Interviewer: The target is a Coenzyme Q-binding protein COQ10 START domain-containing protein from Bacillaceae: MKIYTMENSLIVNAPISEVWEFFSNPNNLAVLTPPKFKLQFVQEPPSSMLTGQRISYSLSPFPGFRTRWEGEIKEVAKLKRFIDEQQKGPFAYWRHEHLFFHNEEGTEVRDHLQYALPFGAIGTAFHPFVKGKMTEMFTYRNDKVKKIFS

The starting minibinder is: EDEFAELEEWAEGLSREQLKAQAREFRRALREFRRNAPKYGNKEYARYYERYARAFLRFARKLLEQ

Backbone model:
């Protein structure tokens, strides 16, 4: 199984406590997701994150591909990091670390994503398309966060 | 509302060399997929991947004929 990685980093001109509070509220996933994905929570998640919590939503990463995604929060270290992993969804593997650091310019938010695509060579053949979509998603998220904390 | 609109846009954004290479990869991948399809556990997602691969090959054929 081939594991791909993606990294993202963003510096936000805001205190780490405010940035953490925003990112650690699962409801804000909808704000940070491109509207064309039409994200809908299966159940409204709690306003704060807990280890072992399951979060389920449906979305259309592509217009003809509506799917339900269920993630589990594997770790919450307040003001430092949280980790989610796919339990059900279109990937063969998904593990996303969200890291938070304060610095002189504010707060740095880092993403370390590991993922795999299913079904052998057909998943591999799709990887350039999937990577493009993931890049678009992080670009949208970065822009949105900058506007919210501007 | 076209379910393959973004896939078509992706194909249109490839150079002719990239489009040919990607089409070869999808053709190879579909042959492997057909052999292994009985073994896949998540058949719903397998069908999505197959549909998208076939759609890409349709778009690639049209673009390469231009």
């Amino acid at each position: 199984m081939k594991i791909y990685t993606m990294e993202n980093s963003l510096i936000v001109n805001a205190p780490i406590s405010e940035v953490w509070e925003f990112f650690s509220n699962p409801n804000n996933l909808a704000v940070l997701t491109p509207p064309k994905f039409k994200l809908q929570f299966v159940q409204e998640p709690p306003s704060s994150m807990l280890t072992g919590q399951r979060i389920s939503y449906s979305l259309s990463p592509f217009p003809g591909f509506r799917t339900r995604w269920e993630g589990e929060i594997k770790e919450v270290a307040k003001l430092k990091r949280f980790i989610d992993e796919q339990q059900k969804g279109p990937f063969a593997y998904w593990r996303h670390e969200h890291l938070f650091f304060h610095n002189e310019e504010g707060t740095e938010v880092r993403d370390h994503l590991q993922y795999a695509l299913p079904f052998g060579a057909i998943g591999t053949a799709f990887h350039p398309f999937v990577k493009g979509k993931m890049t678009e998603m992080f670009t949208y998220r970065n822009d949105k966060v900058k506007k919210i904390f501007s | 509302e076209d379910e393959f609109a973004e896939l078509e846009e992706w194909a249109e954004g490839l150079s002719r060399e990239q489009l040919k290479a990607q089409a070869r990869e999808f053709r190879r991948a579909l042959r492997e997929f057909r052999r292994n399809a009985p073994k896949y556990g998540n058949k719903e997602y397998a069908r999505y991947y197959e549909r998208y691969a076939r759609a890409f090959l349709r778009f690639a054929r049209k673009l390469l004929e231009q």

Designer: All structures and binding effects here are computed predictions, not laboratory measurements.

Interviewer: The first design changes the binder's E to F at position 3, F to L at 26, F to N at 33 and Y to Q at 52.

Designer: Position 3 grazes target P63 and G64, while the three rings cover target F62, F119, I122, A125 and F126. The design is a much poorer predicted binder, with no reliable pose. Stripping rings from so greasy a surface probably costs too much.

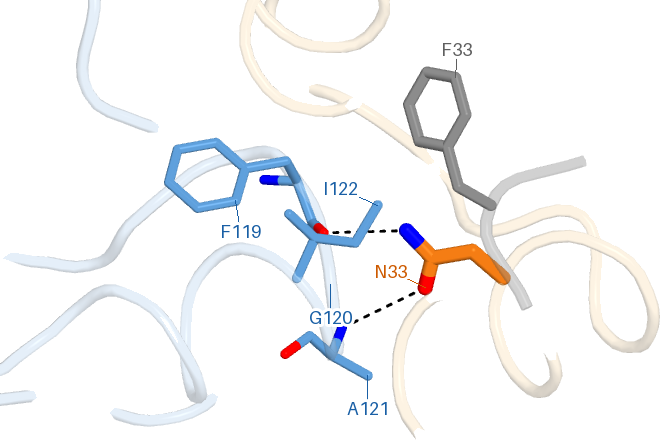
F to N at 33 near target F119 and I122, with old side chains gray, new ones orange and target residues blue. Throughout, dashed lines are the polar contacts of just the one model drawn; the text follows the consensus of the predictions, so the two can differ.

Interviewer: What about E to K at 1, W to F at 10, F to R at 26 and L to Q at 30?

Designer: Binder W10 lies on target P128 and F129, position 26 on A125 and F126, and 30 brushes I122; position 1 has no steady partner. These mutations are predicted to weaken binding greatly, leaving placement uncertain. Polar groups at 26 and 30 may suit this hydrophobic face badly.

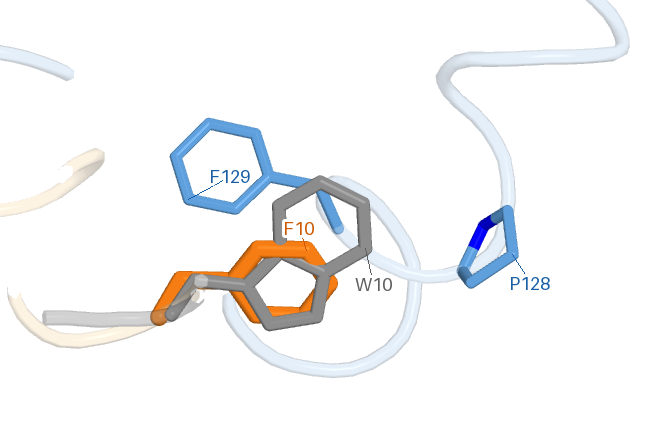
W to F at 10, overlaid on the earlier pose, near target P128 and F129.

Interviewer: And A to G at 29, F to L at 33 and Y to L at 45?

Designer: Position 29 meets target A121 and I122, and 33 meets F119 and I122. Binder Y45 spans target F65, G89, P90 and F119 and hydrogen-bonds to T67. This is a better predicted binder and becomes the parent. The leucines keep most of the nonpolar contacts, and binder L30 now rests on target I122. Smaller side chains may let the helices settle closer, though no mutation is isolated.

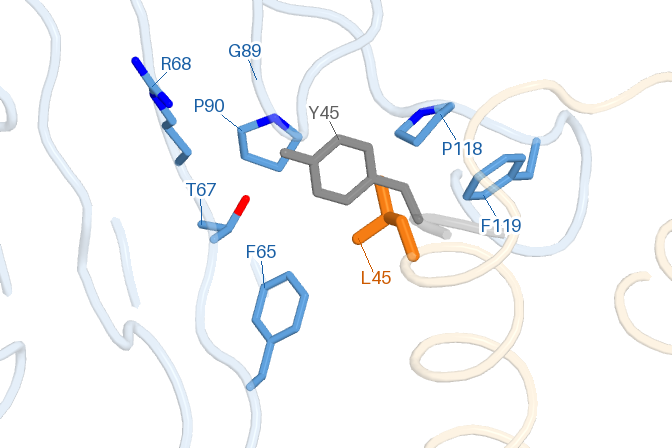
Y to L at 45 near target F65, P90 and F119.

Interviewer: Next, L to E at 45, R to L at 51 and Y to F at 52?

Designer: Binder L45 touches target F65, P90 and F119, position 51 skims G64, and 52 meets F126. The design is expected to be a weaker binder. Position 52 gains target F62, but the glutamate loses F65, and its charge probably fits poorly among rings.

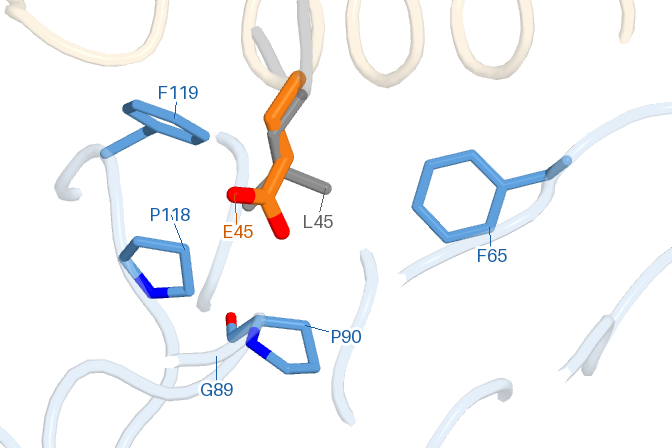
L to E at 45 near target F65, P90 and F119.

Interviewer: L to V at 30, E to N at 32, L to M at 33 and Y to L at 49?

Designer: Positions 30 and 33 touch target I122, and 32 hydrogen-bonds to the A121 backbone. Binder Y49 reaches target P118, F119, I122, G123 and F126. Predicted binding weakens sharply. The hydrogen bond disappears and positions 30, 49 and 53 all retreat from target I122, plausibly loosening the interface's center.

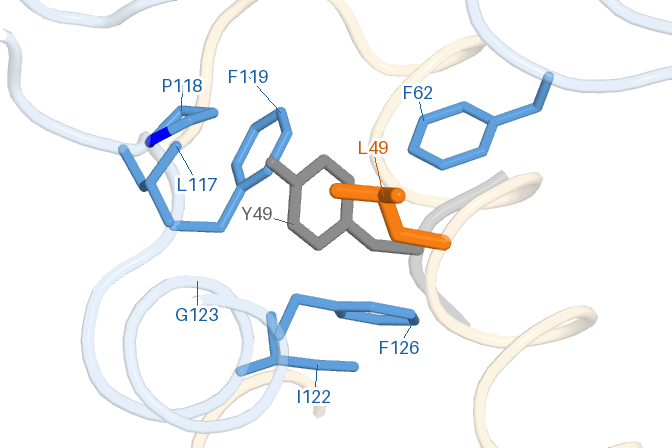
Y to L at 49 near target F119, I122 and F126.

Interviewer: How about E to R at 3, E to Y at 32 and E to R at 50?

Designer: Binder E32 holds the target A121 backbone; 3 and 50 only graze the target. The result is a far poorer predicted binder without a dependable pose. Losing that hydrogen bond or reversing two charges could be responsible.

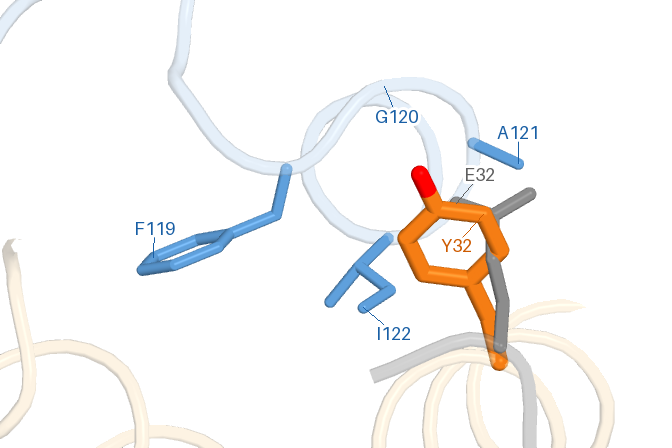
E to Y at 32 near target A121.

Interviewer: E to A at 3, Q to V at 22 and L to E at 45?

Designer: Position 3 is peripheral, 22 hydrogen-bonds to the target A125 backbone, and 45 lies against F65, P90 and F119. This is expected to be a much weaker binder. Valine cannot supply that bond, and glutamate again loses target F65; both likely matter.

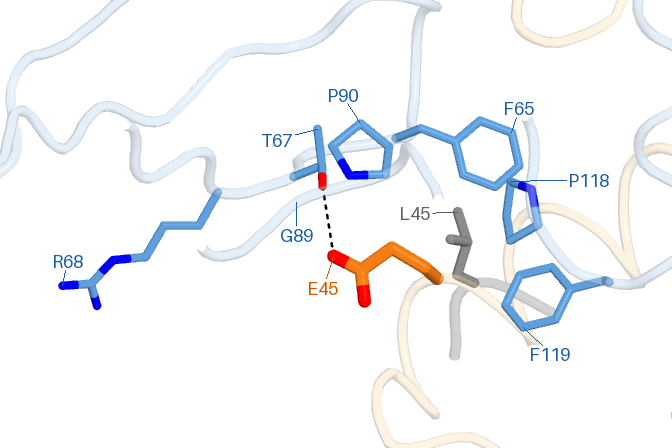
L to E at 45 near target F65, P90 and F119.

Interviewer: Consider E to D at 3, E to Q at 25, Y to E at 49 and E to D at 50.

Designer: Position 25 touches target A125, 3 and 50 make glancing contacts, and 49 covers the patch around I122. The mutations are predicted to weaken binding severely. Position 49 keeps only target F119 and F126, and burying a charge there is probably costly.

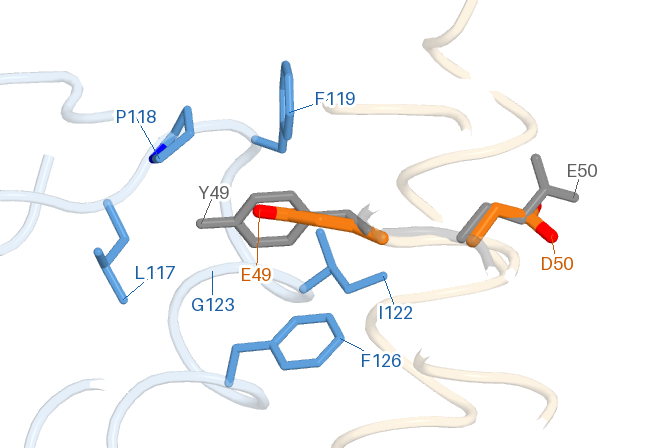
Y to E at 49 and E to D at 50 near target F119, I122 and F126.

Interviewer: E to D at 6, L to I at 7, Y to Q at 48 and Y to H at 52?

Designer: Binder E6 forms salt bridges with target K36 and K133, and position 7 touches F129. Position 48 meets target F65 and the G64 backbone, and 52 meets F126. This set is predicted to strengthen binding and becomes the parent. Aspartate keeps target K133 and adds F129, while 48 and 52 both pick up F62. That wider coverage may explain the gain.

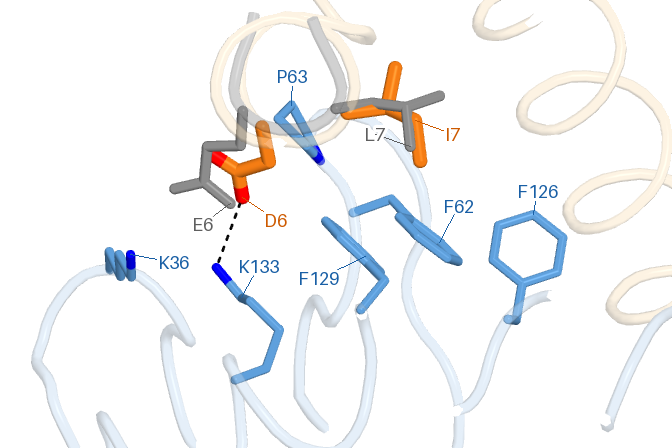
E to D at 6 and L to I at 7 near target F129 and K133.

Interviewer: Q to K at 22, L to E at 45 and Q to L at 48?

Designer: Position 22 bonds to target A125, 45 touches F65, P90 and F119, and 48 touches F62 and F65. It is a poorer predicted binder. Positions 22 and 48 keep their partners, so suspicion falls on glutamate, which gains a hydrogen bond to target T67 but loses F65.

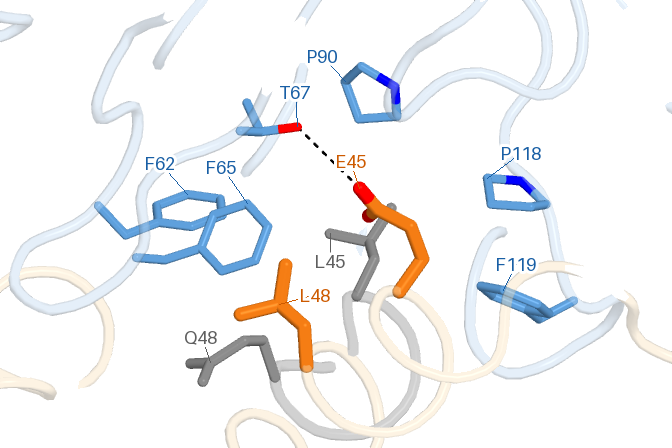
L to E at 45 and Q to L at 48 near target F62, F65 and T67.

Interviewer: What of E to S at 25, A to D at 46 and Q to Y at 48?

Designer: These touch target A125, F119 and the F62–F65 pair, respectively. Expect a much weaker binder. Aspartate puts a charge against target F119, and both 48 and 52 lose F62; either could hurt.

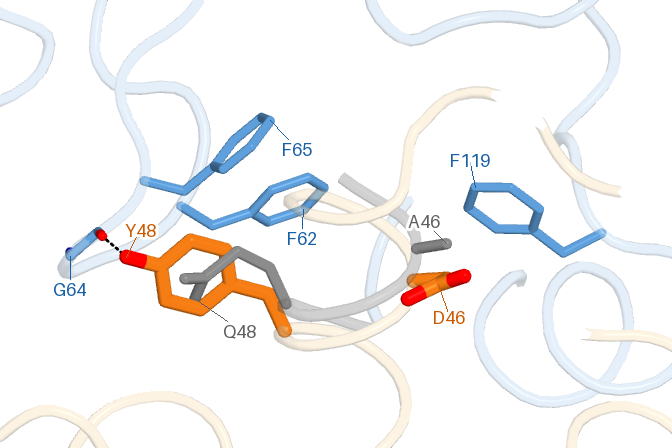
Q to Y at 48 and A to D at 46 near target F62, F65 and F119.

Interviewer: W to S at 10, E to R at 32 and L to M at 45?

Designer: Binder W10 covers target P128 and F129, 32 bonds to A121, and 45 adjoins F65, P90 and F119. Binding is predicted to weaken drastically, and no trustworthy pose emerges. Serine presumably cannot replace tryptophan's broad surface, though the other mutations may contribute.

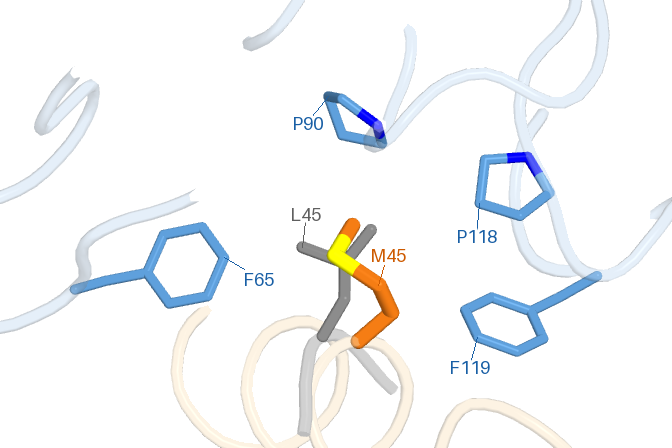
L to M at 45 near target F65, P90 and F119.

Interviewer: E to F at 3, E to V at 25, H to A at 52 and A to Y at 53?

Designer: Position 3 brushes target P63 and 25 meets A125; 52 and 53 share F126, with 52 also on F62. This is a far poorer predicted binder, with uncertain placement. Tyrosine may overcrowd a space that fits alanine.

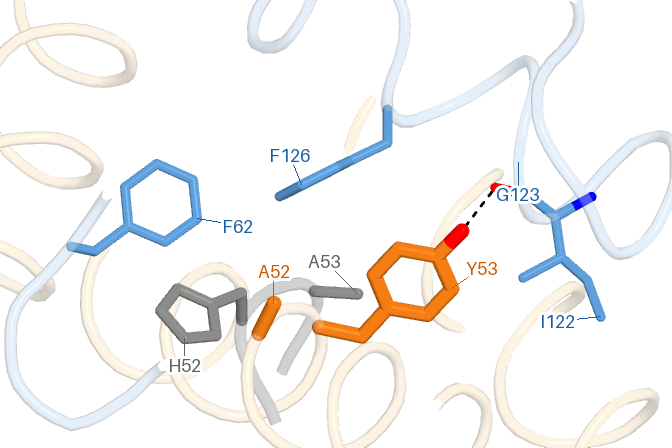
A to Y at 53 and H to A at 52 near target F62 and F126.

Interviewer: L to V at 30, A to V at 46 and Q to D at 48?

Designer: They contact target I122, F119 and the F62–F65 pair, respectively. Predicted binding is about unchanged, so the parent stays. Position 30 loosens and 48 loses target F62, but 53 gains I122 and 6 gains F62, perhaps compensating.

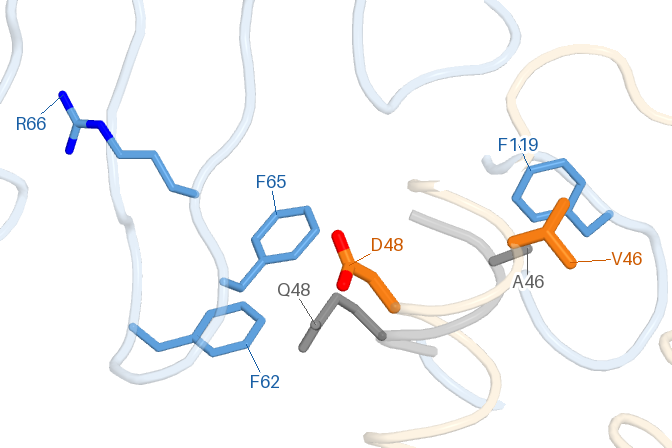
Q to D at 48 and A to V at 46 near target F62, F65 and F119.

Interviewer: E to I at 3, Y to P at 40 and E to Q at 44?

Designer: Position 3 skims target P63, 40 touches F119, and 44 touches F65. The design is expected to bind much like the parent, which remains. Positions 40 and 44 lose contact while binder N42 reaches target F119, suggesting an adaptable edge.

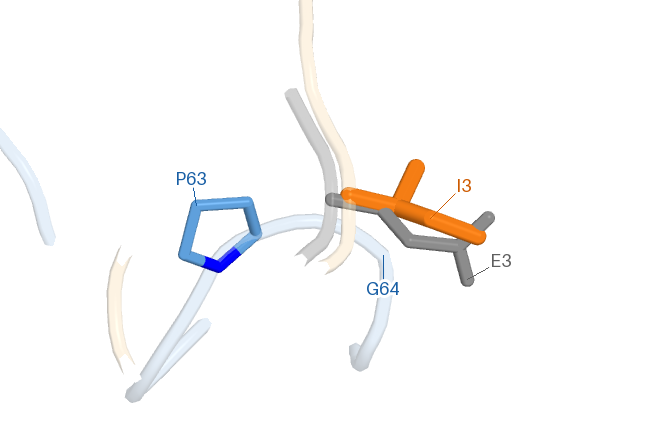
E to I at 3 near target P63 and G64.

Interviewer: Q to A at 22, G to L at 29 and A to V at 46?

Designer: Position 22 bonds to target A125, 29 lies lightly by A121 and I122, and 46 meets F119. This is expected to be a far weaker binder. Leucine reaches target I122, A125 and F126, yet both backbone hydrogen bonds vanish and position 30 loses I122. Its bulk may wedge the helix away.

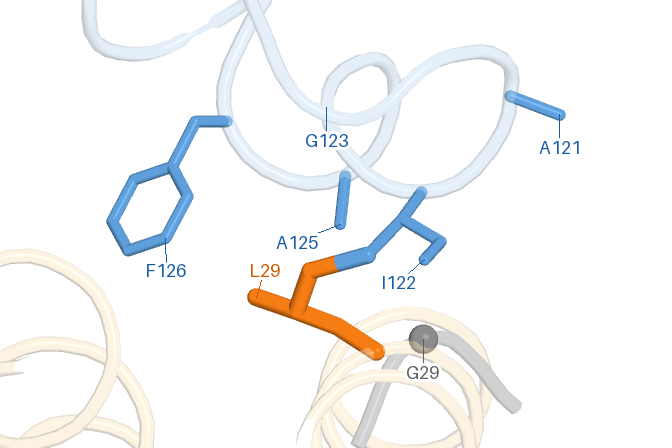
G to L at 29 near target I122, A125 and F126.

Interviewer: K to R at 20, E to A at 25, G to A at 29 and Y to V at 49?

Designer: Position 20 lacks a steady partner, 25 touches target A125, 29 grazes A121 and I122, and 49 spans its broad patch. Predicted binding holds roughly level, and the parent stands. Alanine at 29 fits snugly. Unlike leucine or glutamate at 49, valine keeps target I122, which may explain its tolerance.

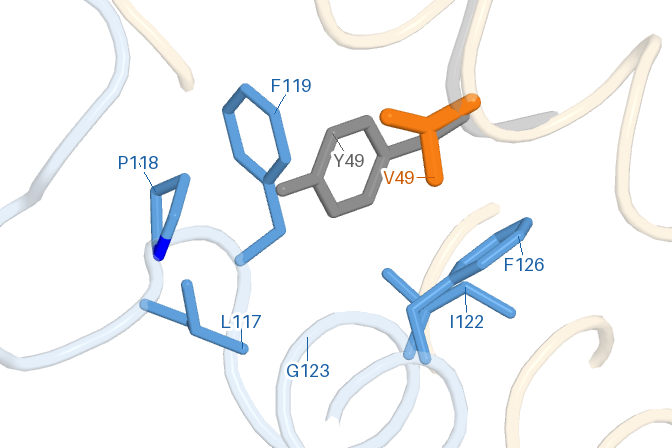
Y to V at 49 near target F119, I122 and F126.

Interviewer: D to T at 6, L to R at 30 and L to Y at 45?

Designer: Binder D6 pairs with target K133, 30 touches I122, and 45 meets F65, P90 and F119. The mutations are predicted to weaken binding greatly, with no convincing pose. Losing the salt bridge and placing arginine beside target I122 are plausible causes.

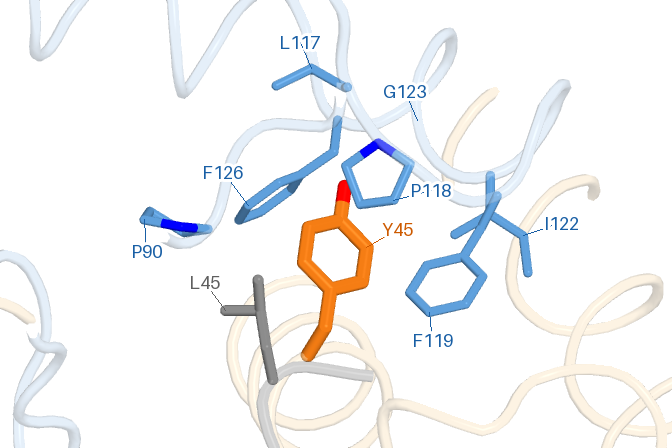
L to Y at 45 near target P90 and F119.

Interviewer: I to F at 7, E to Y at 25, Y to V at 40 and A to L at 53?

Designer: In order, these touch target F129, A125, F119 and F126. It is a much poorer predicted binder and has no reliable pose. Three enlarged side chains may crowd the interface.

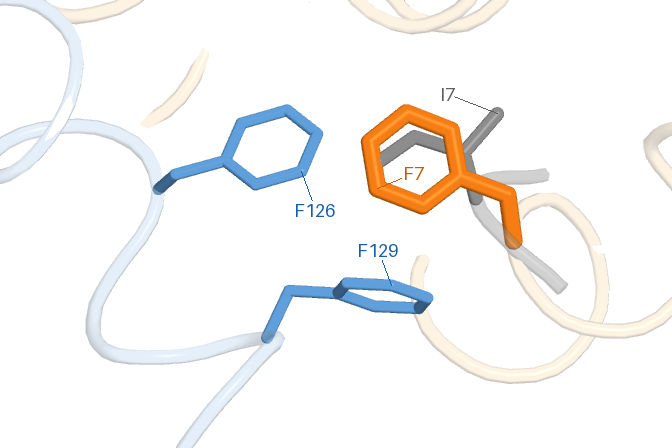
I to F at 7 near target F126 and F129.

Interviewer: Which design is best overall?

Designer: The current parent, carrying the mutations at 29, 33 and 45 and at 6, 7, 48 and 52. It is a far better predicted binder than the start, with a confidently modelled interface: EDEFADIEEWAEGLSREQLKAQAREFRRGLRELRRNAPKYGNKELARQYERHARAFLRFARKLLEQ

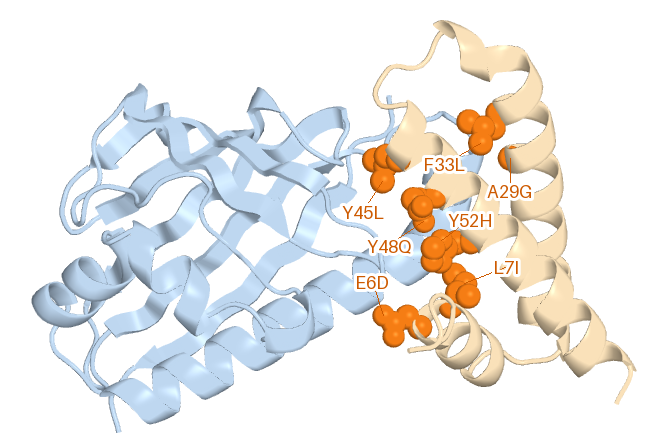
The final complex, with the target pale blue, the binder pale orange and changed side chains as orange spheres.

Interviewer: What does this target want from a binder?

Designer: The predictions favor close nonpolar coverage: binder I7 and W10 on target F129, F26 on F126, L30 and L33 on I122, L45 on F65, P90 and F119, and tyrosine or perhaps valine at 49. Binder Q48 and H52 suit target F62. They also favor an acid at 6 for target K133, and hydrogen bonds from 22 and 32 to the target backbone. Keep 29 and 53 small, and avoid charges at 26, 30, 45, 46 and 49. Since mutations always come in groups, each preference remains an inference.